Fitting a minibinder to a Sulfolobaceae conjugal transfer protein

A lone glutamate is the only acidic residue in this site on our target, a conjugal transfer protein from Sulfolobaceae. It shares the surface with a spread of aromatic rings and a loop of alternating serines and hydrophobic residues. Every structure and binding outcome here comes from prediction, not measurement.

Target sequence: MEESEKYLLALLKASWEDEAKLTLNEIQFIMFLLEKELGVELNLDFTPSIFGPYSLNLKETLKRLVSQGIVEVIKSVSLSTFDIYVLRNNVEVEIEDNVMNFFRYWIRKDYYEIFKYLLVSYGSYFDTPMTRR

Starting minibinder: ISPELMAQVVKLLIIEAKETLKNHGNDTKSPEYLKVVRAFSSVIAFLGVKFPDHAKIMALTKEAREAVKSDLSKFIKTLEKILKEVEKQ

Predicted starting complex, target first:
């Protein structure tokens, strides 16, 4: 199991335990913060997007987990960054307690406060240089 | 964050809200409704950064905040007003 997949499953496990439903956008945010603020190196290669830091590697990992039946996706019509990902069943993952507590902290925050924090603190990750005029 | 991109995001949110209303009504516990609420939170954050002193846009966002709690029809109408104000910029 790749290291990034392990941490992603741990985040989804924390969400499952809290009965929280995470959008792709929140998953991207919290995993970005894991790298930036806890210093966990997962090589996710976050790049700017209109809705914040985005990792294609993380999205592809989620797609694999969905295809394997581990994760369920609830798709949106027009805003795929807000597709919801949930575990179908609890999973067994071993992860550092400080990481699990970090995930629980961010999961329990109001989404608006998470988004605002990133927009203020990491604003450069909200620009899309390929599409800006 | 350009006003053009902002308007595009608001248009996509309106589409999502209309589909949610069509399929789930005002079922605020549905995951589809939750997606609308979270996408709207992104829009509020952008509008607050871009137009902090624009009285009409800020008033409309307050109206939309109340409407999205239970009334997607009113929410959609308020978003359409926000879109028109953003397009003037």
């Amino acid at each position: 199991m790749e290291e990034s997949e392990k941490y992603l499953l741990a985040l989804l496990k924390a969400s499952w335990e809290d009965e929280a439903k995470l959008t792709l956008n929140e998953i991207q945010f919290i995993m970005f913060l894991l790298e930036k603020e806890l210093g966990v190196e997962l090589n996710l290669d976050f790049t700017p997007s209109i809705f914040g830091p985005y990792s294609l590697n993380l999205k592809e990992t989620l797609k694999r987990l969905v295809s394997q039946g581990i994760v369920e996706v609830i798709k949106s019509v027009s805003l795929s960054t807000f597709d919801i990902y949930v575990l179908r069943n609890n999973v067994e993952v071993e992860i550092e307690d400080n990481v699990m507590n970090f995930f629980r902290y961010w999961i329990r925050k109001d989404y608006y406060e998470i988004f605002k924090y990133l927009l203020v603190s990491y604003g450069s990750y909200f620009d899309t240089p390929m599409t800006r005029r | 964050i350009s006003p053009e991109l902002m308007a595009q995001v608001v248009k996509l949110l309106i589409i999502e809200a209309k589909e949610t209303l069509k399929n789930h009504g005002n079922d605020t516990k549905s995951p589809e409704y939750l997606k609308v609420v979270r996408a709207f939170s992104s829009v509020i954050a952008f509008l607050g950064v871009k137009f902090p002193d624009h009285a009409k846009i800020m008033a409309l966002t307050k109206e939309a905040r109340e409407a999205v709690k239970s009334d997607l029809s009113k929410f959609i109408k308020t978003l359409e007003k926000i879109l028109k104000e953003v397009e003037k910029q």

The binder's first helix lays Leu12 and Glu16 against the target loop that runs from Ser76 to Leu79. Its second helix crosses target Phe82, Tyr111 and Phe115 and offers Arg38 to that glutamate, Glu26. Each trial alters the best design so far, which we call the baseline, and is judged against it.

For the first trial, is Val9→Phe bad news for binding? Prediction: yes, it is bad news, and the baseline stays. Val9, on the binder's first helix, rests against target Phe51, and with phenylalanine there the model cannot place the binder reliably. Aromatic rings often pair well, but this spot may lack room for another.

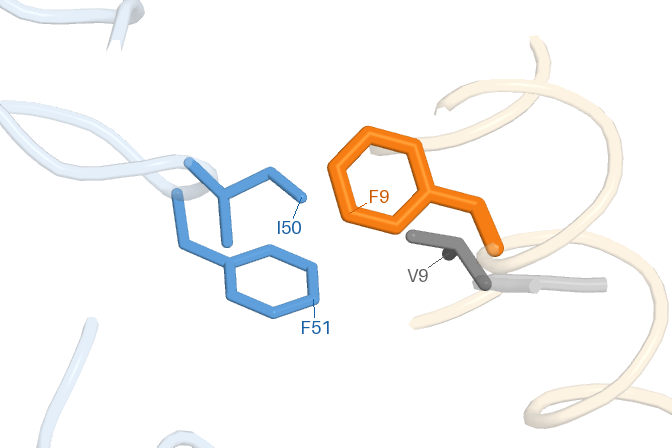
Val9→Phe beside target Ile50 and Phe51, with the old side chain gray, the new one orange and target residues blue. Here and below, any dashes link polar atoms that lie close in one sampled model; the text counts only contacts that most of the models share.

Does Leu12→Ala favour or disfavour binding to the target? Prediction: it strongly disfavours binding. Binder Leu12 lies against target Ser78 and Leu79, and its backbone hydrogen-bonds to Ser78. The variant has no convincing bound arrangement. Since alanine keeps the same backbone, the missing hydrophobic bulk is the likely cause.

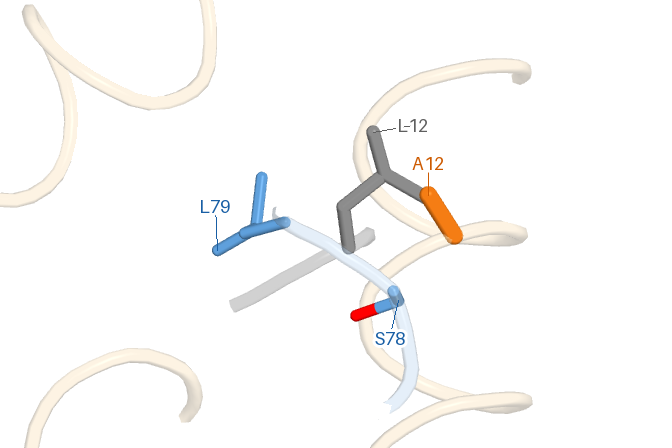
Leu12→Ala, overlaid on the baseline's pose, with target Ser78 and Leu79.

Does Arg38→Ala reduce how well the binder holds on? Prediction: yes, the hold is greatly reduced. Binder Arg38 forms a salt bridge with target Glu26, hydrogen-bonds to the backbone of Lys21, and touches Thr23, Phe82 and Tyr111. Alanine has neither the charge nor the reach, which probably explains why no dependable complex emerges.

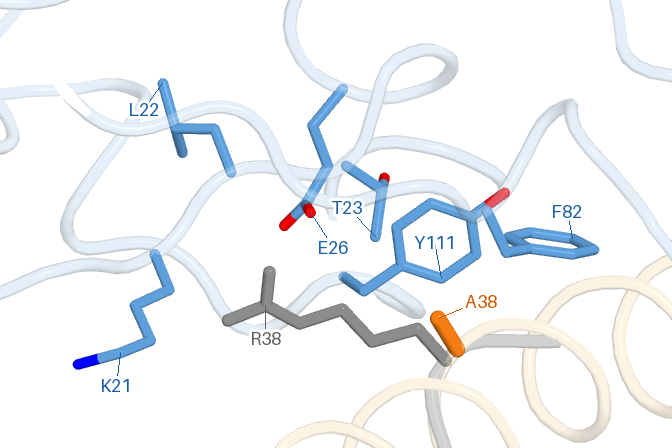
Arg38→Ala among target Lys21, Thr23, Glu26, Phe82 and Tyr111.

May I ask whether Ala39→Phe is bad news for the binder? Prediction: no, it is good news, and this becomes the baseline. From the second helix, alanine reaches only target Phe82, while the ring also meets Phe51 and Leu79, apparently filling a hydrophobic hollow. On the first helix, binder Glu16 gains a hydrogen bond to target Ser76, though some loop contacts go, including binder Leu12's backbone bond.

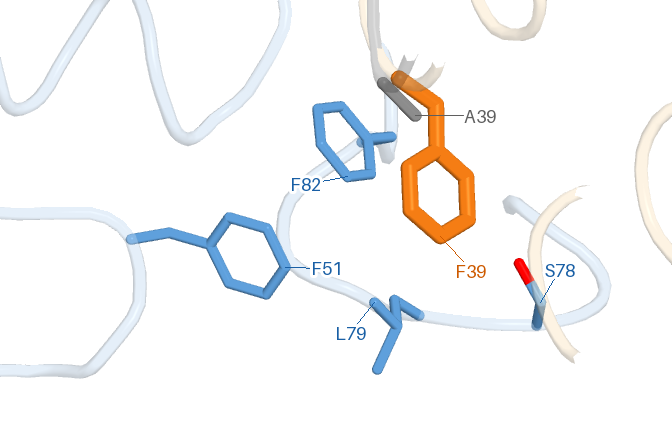
Ala39→Phe with target Phe51, Leu79 and Phe82.

What about Arg38→Lys: does it favour or disfavour binding? Prediction: it strongly favours binding and is carried forward. Lysine keeps the salt bridge to target Glu26, the bond to the Lys21 backbone and the contact with Tyr111. Binder Leu12 regains its bond to target Ser78, while binder Ile1 leaves target Ile50. The slimmer cation may seat the helices better, but such similar contacts hardly explain so large a gain.

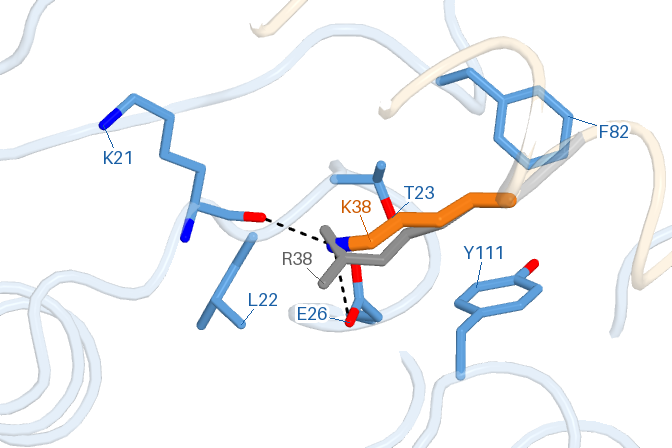
Arg38→Lys near target Lys21, Glu26 and Tyr111.

Do the changes Ile1→Met + Ala45→Ile loosen the binder's hold? Prediction: no, the hold becomes firmer, and both join the baseline. At the binder's tip, Ile1 only grazes target Thr128 and Met130, whereas Met1 hydrogen-bonds to Thr128 through its backbone. On the second helix, Ile45 extends alanine's contact with target Phe115 to Tyr112 and Lys116. Covering more surface plausibly helps, though we cannot divide the credit.

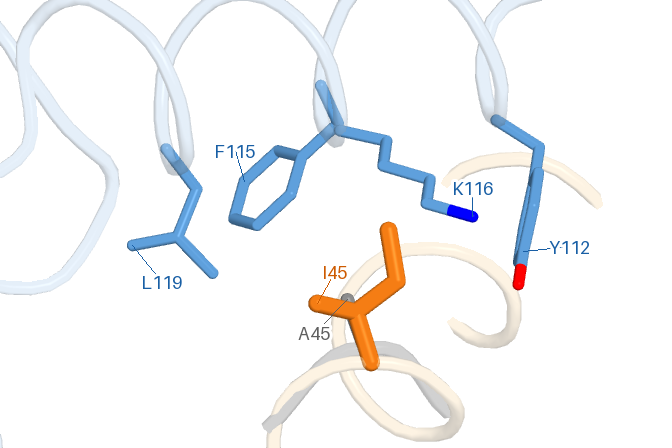
Ala45→Ile against target Tyr112, Phe115, Lys116 and Leu119.

Is Lys38→Ile bad news for binding? Prediction: yes, it is bad news, so lysine stays. Isoleucine nestles against target Thr23, Phe82 and Tyr111 but gives up the Glu26 salt bridge and the bond to the Lys21 backbone. Binder Ile15, Ser41 and Ile45 also shed contacts. Hydrophobic packing seems a poor exchange for the polar links here.

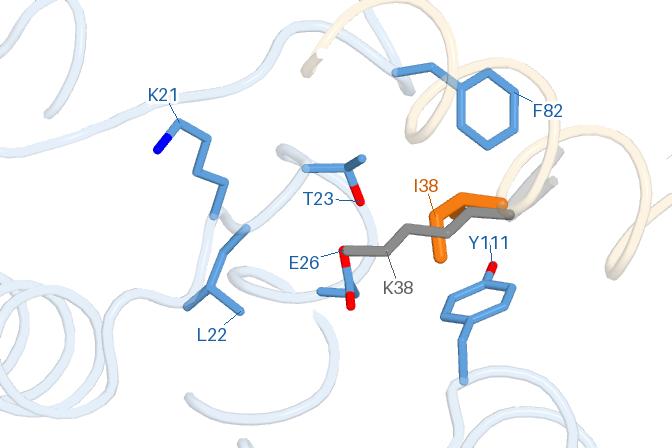
Lys38→Ile with target Thr23, Glu26, Phe82 and Tyr111.

Would you say Glu16→Leu + Ile45→Val favours or disfavours binding? Prediction: it disfavours binding by a wide margin. Binder Glu16 hydrogen-bonds to target Ser76 and Ser78 and to the backbone of Val77 and Ser78. Leucine merely brushes that loop, and binder Leu12 and Ile15 lose their contacts with it too. Val45 keeps isoleucine's partners and adds target Leu119, so suspicion falls on the lost carboxylate, although the trial does not isolate it.

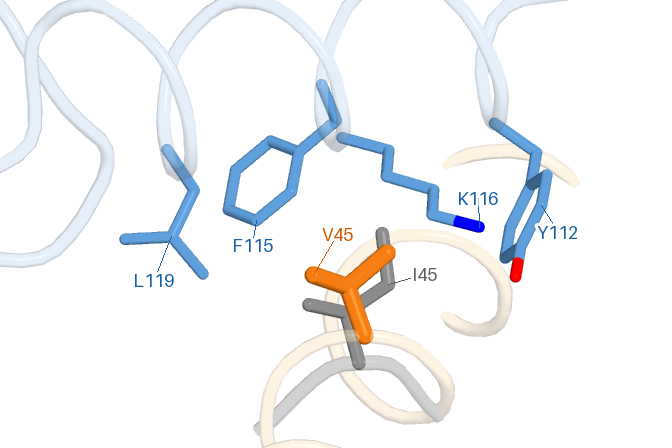
Ile45→Val facing target Tyr112, Phe115, Lys116 and Leu119.

Does Leu12→Arg + Lys35→Glu weaken the hold on the target? Prediction: yes, severely. Arg12 still touches target Ser78 but lacks the backbone bond. On the second helix, Lys35 bonds to the backbone of target Lys75 and stretches along Ser76, Phe82 and Ile84; glutamate bonds to Ser76 and packs only against Phe82. Either new charge could be at fault.

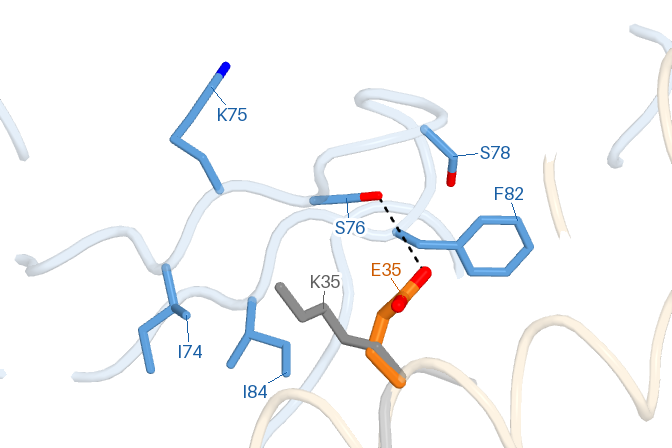
Lys35→Glu near target Lys75, Ser76, Phe82 and Ile84.

Should we take Glu16→Tyr as bad news for binding? Prediction: yes, very bad news. The model finds no trustworthy placement for this variant. A carboxylate can accept hydrogen bonds from the target loop's hydroxyls and backbone together, and a bulky phenol probably cannot reproduce that arrangement.

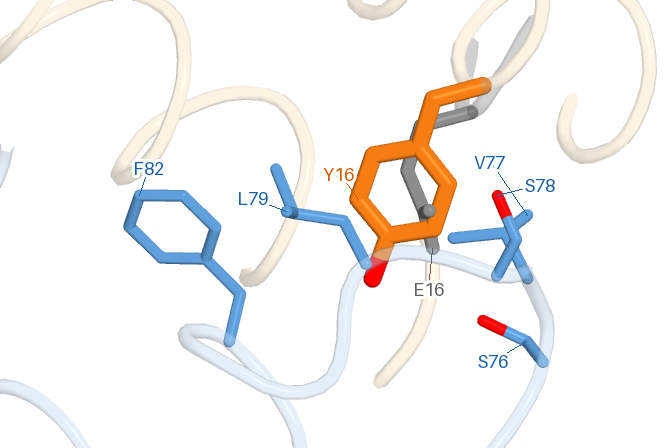
Glu16→Tyr beside target Ser76, Val77 and Ser78.

Does Ile15→Leu + Lys38→Arg work for binding or against it? Prediction: it works against binding. Leu15, on the first helix, touches target Ser78 as isoleucine does, and arginine keeps lysine's partners. Yet binder Leu12 loses its backbone bond to target Ser78. This agrees with the earlier preference for lysine, though Leu15 may also affect the result.

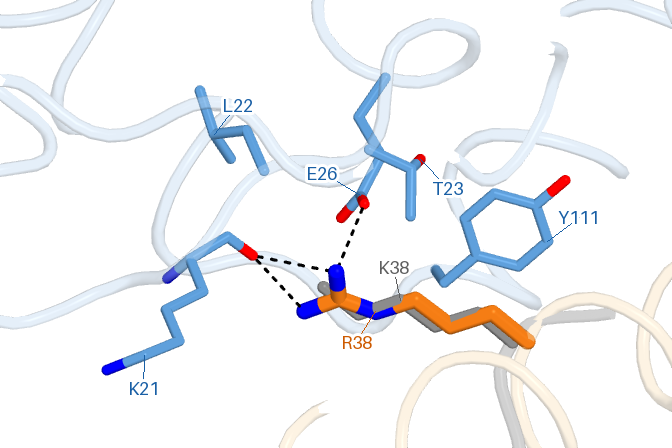
Lys38→Arg with target Lys21, Glu26 and Tyr111.

Is the binder's hold reduced by Phe39→Leu + Ser42→Ile? Prediction: yes, greatly. Leu39 keeps target Phe82 but no longer reaches Phe51 or Leu79. A helical turn away, Ile42 gains aromatic neighbours but forfeits serine's hydrogen bond to target Tyr111. Binder Phe46 also parts from target Ile50 and Phe51. An emptier hollow, the lost bond or crowding could each contribute.

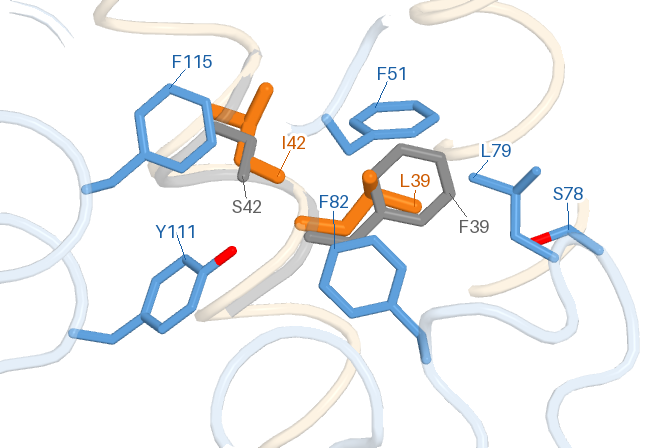
Phe39→Leu + Ser42→Ile among target Phe51, Leu79, Phe82, Tyr111 and Phe115.

Is Val9→Trp + Glu16→Tyr bad news for the binder? Prediction: yes, very bad news for binding, with no credible complex to inspect. In this baseline, binder Val9 only skims target Phe51, while binder Glu16 bonds to the serine-bearing loop. Tyr16 is already very costly alone, so we learn little about the tryptophan.

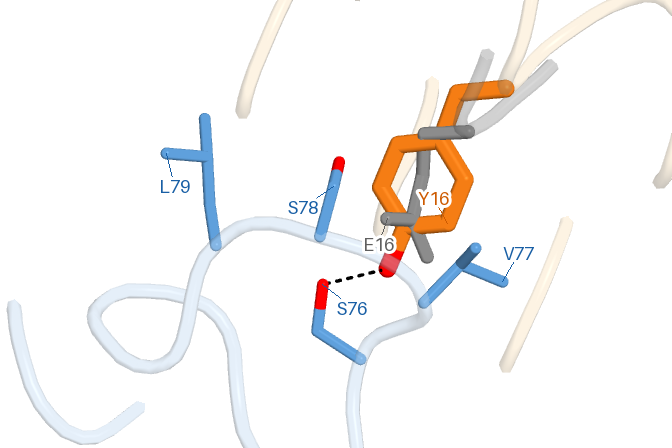
Glu16→Tyr along target Ser76, Val77, Ser78 and Leu79.

Does Pro31→Trp + Lys38→Val favour or disfavour binding? Prediction: it heavily disfavours binding. Early in the second helix, Trp31 spreads beyond proline's partner, target Ile74, to Lys21, Ile84 and Val86. Val38, like isoleucine before it, trades the links to target Glu26 and Lys21 for packing, and binder Leu12 and Ile15 each lose a loop contact. The tryptophan's wider reach does not appear to compensate, and may carry its own cost.

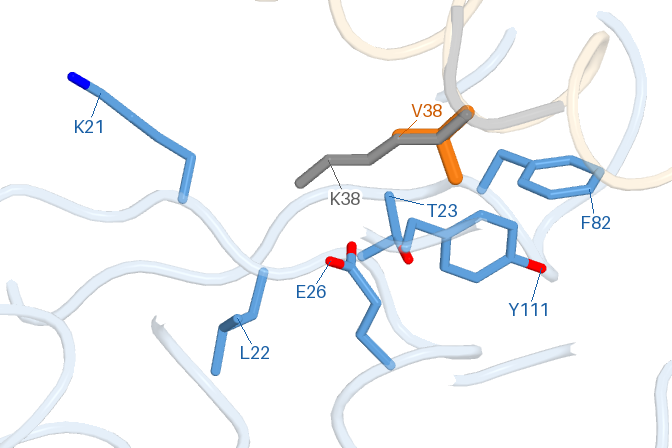
Lys38→Val amid target Thr23, Glu26, Phe82 and Tyr111.

Does Lys35→Asp lessen the binder's grip? Prediction: yes, sharply, and the bound position becomes uncertain. Aspartate lacks the hydrocarbon stem that lysine lays along target Phe82 and Ile84. It would also bring negative charge near hydrophobic side chains and backbone carbonyls, probably an unwelcoming setting.

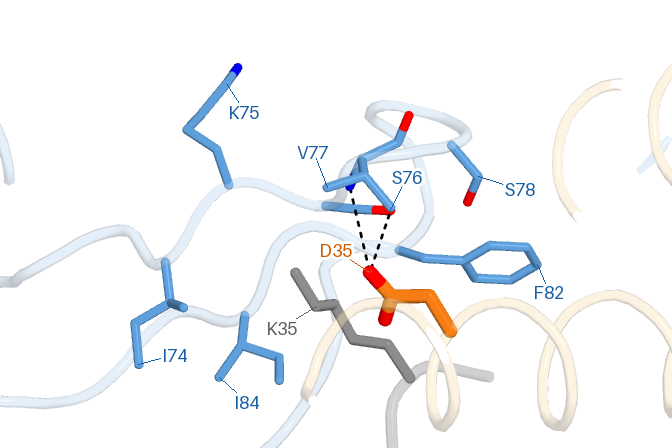
Lys35→Asp with target Lys75, Ser76, Phe82 and Ile84.

May I ask if Lys38→Phe + Ile45→Phe is bad news for binding? Prediction: yes, very bad news. No reliable fit is found, so we must reason from the baseline. Phe38 cannot form the salt bridge to target Glu26, and Phe45 may crowd target Tyr112 and Phe115. Their separate effects are unknown.

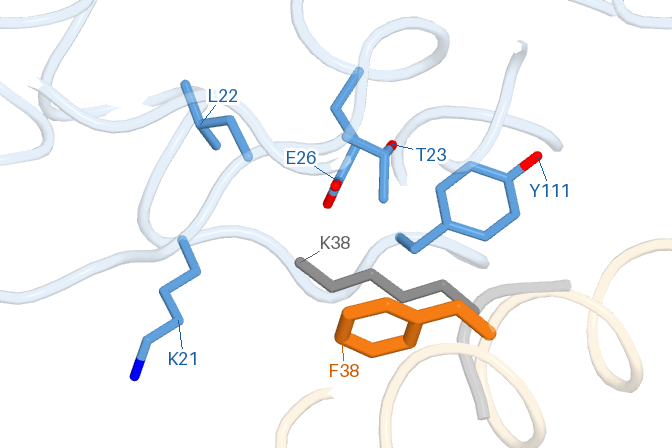
Lys38→Phe near target Lys21, Glu26 and Tyr111.

Is binding favoured or disfavoured by Leu12→His + Lys35→Glu? Prediction: it is strongly disfavoured, and the model cannot settle on a complex. Histidine puts a polar ring where leucine meets target Ser78, and glutamate again makes binder position 35 acidic. The result echoes earlier losses at both positions without telling them apart.

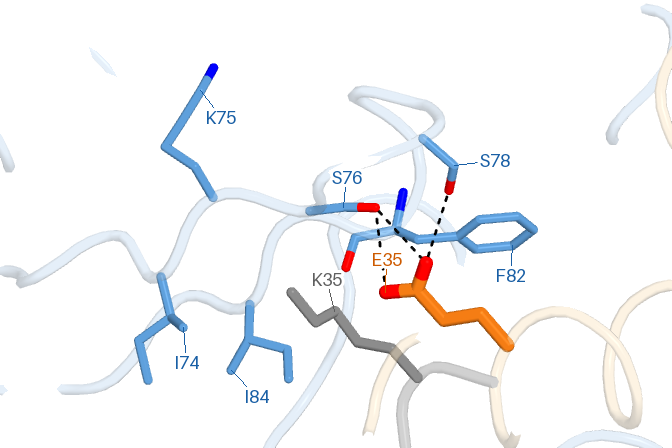
Lys35→Glu beside target Ile74, Lys75, Ser76 and Ile84.

Does Lys35→Ile + Phe46→Leu reduce the hold on the target? Prediction: no, the hold becomes firmer, and the pair enters the baseline. Ile35 keeps target Ser76 and Ile84 while losing Phe82 and the Lys75 backbone bond. Further along the second helix, Leu46 keeps target Phe51 and Phe115 but leaves Ile50 and Met130. Meanwhile binder Val9, Glu16 and Lys38 gain contact with target Phe51, Val77 and Thr23, respectively. Perhaps the more compact side chains let the binder settle closer, but neither change can be credited alone.

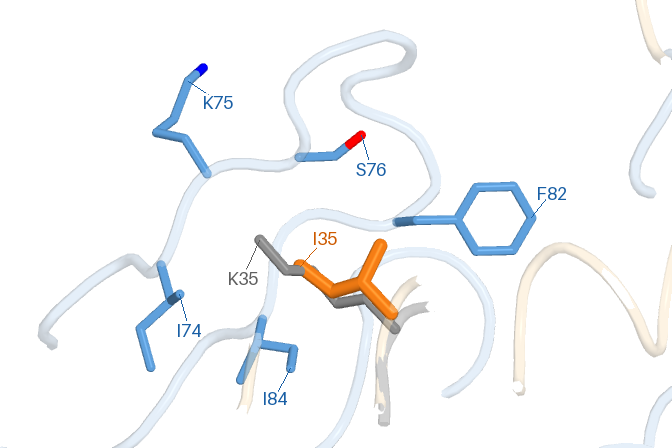
Lys35→Ile with target Lys75, Ser76, Phe82 and Ile84.

Is Phe51→Val, at the binder's own position 51, bad news for binding? Prediction: no, neither good nor bad, and the baseline stands. This residue sits in a binder loop, where neither side chain makes lasting contact with the target, which probably explains why so little differs.

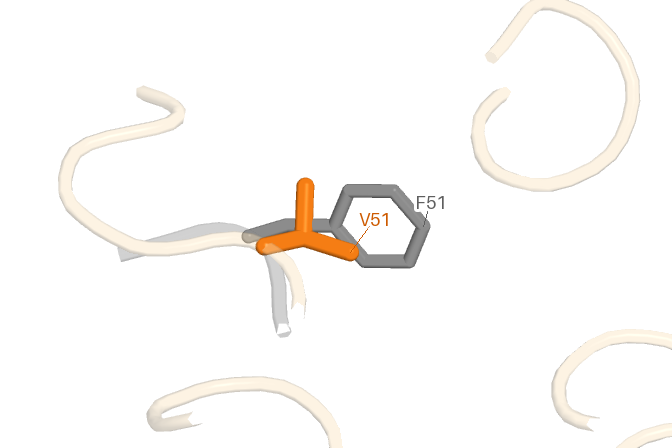
Phe51→Val in the binder, with no target residue near enough to show.

The best design overall therefore carries Ile1→Met + Lys35→Ile + Arg38→Lys + Ala39→Phe + Ala45→Ile + Phe46→Leu. It is predicted to bind far better than the start, and its interface is modelled with confidence.

Final sequence: MSPELMAQVVKLLIIEAKETLKNHGNDTKSPEYLIVVKFFSSVIILLGVKFPDHAKIMALTKEAREAVKSDLSKFIKTLEKILKEVEKQ

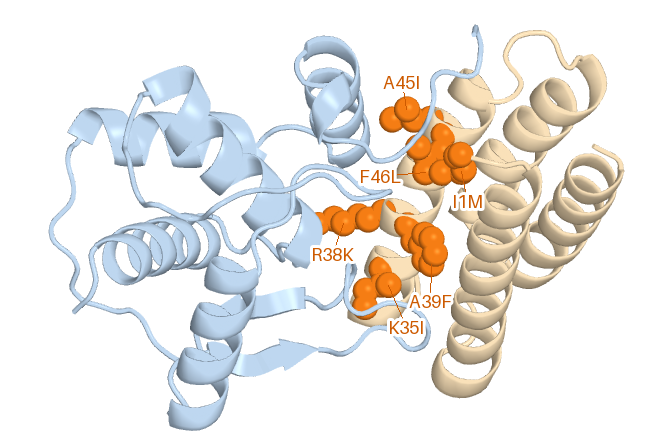
The whole final complex, target pale blue and binder pale orange, with side chains that differ from the start as orange spheres.

So what does this target want from a binder? On the first helix, the predictions favour a carboxylate at position 16 to bond with the target loop from Ser76 to Ser78, a leucine at 12 beside it, and valine over phenylalanine at 9. On the second helix they favour a positive charge at 38 facing target Glu26, with lysine ahead of arginine, and phenylalanine at 39 among target Phe51, Leu79 and Phe82. With less certainty, because these come from paired changes, they favour mid-sized aliphatic residues at binder positions 35, 45 and 46, serine at 42 for its bond to target Tyr111, and methionine at the binder's tip.

The predictions argue against an acid at binder position 35, a hydrophobic replacement at 38, shrinking or making polar the leucine at 12, and bulky rings at 9 or 16. Added bulk is best placed where a hydrophobic gap awaits it, leaving the polar links from positions 16 and 38 intact.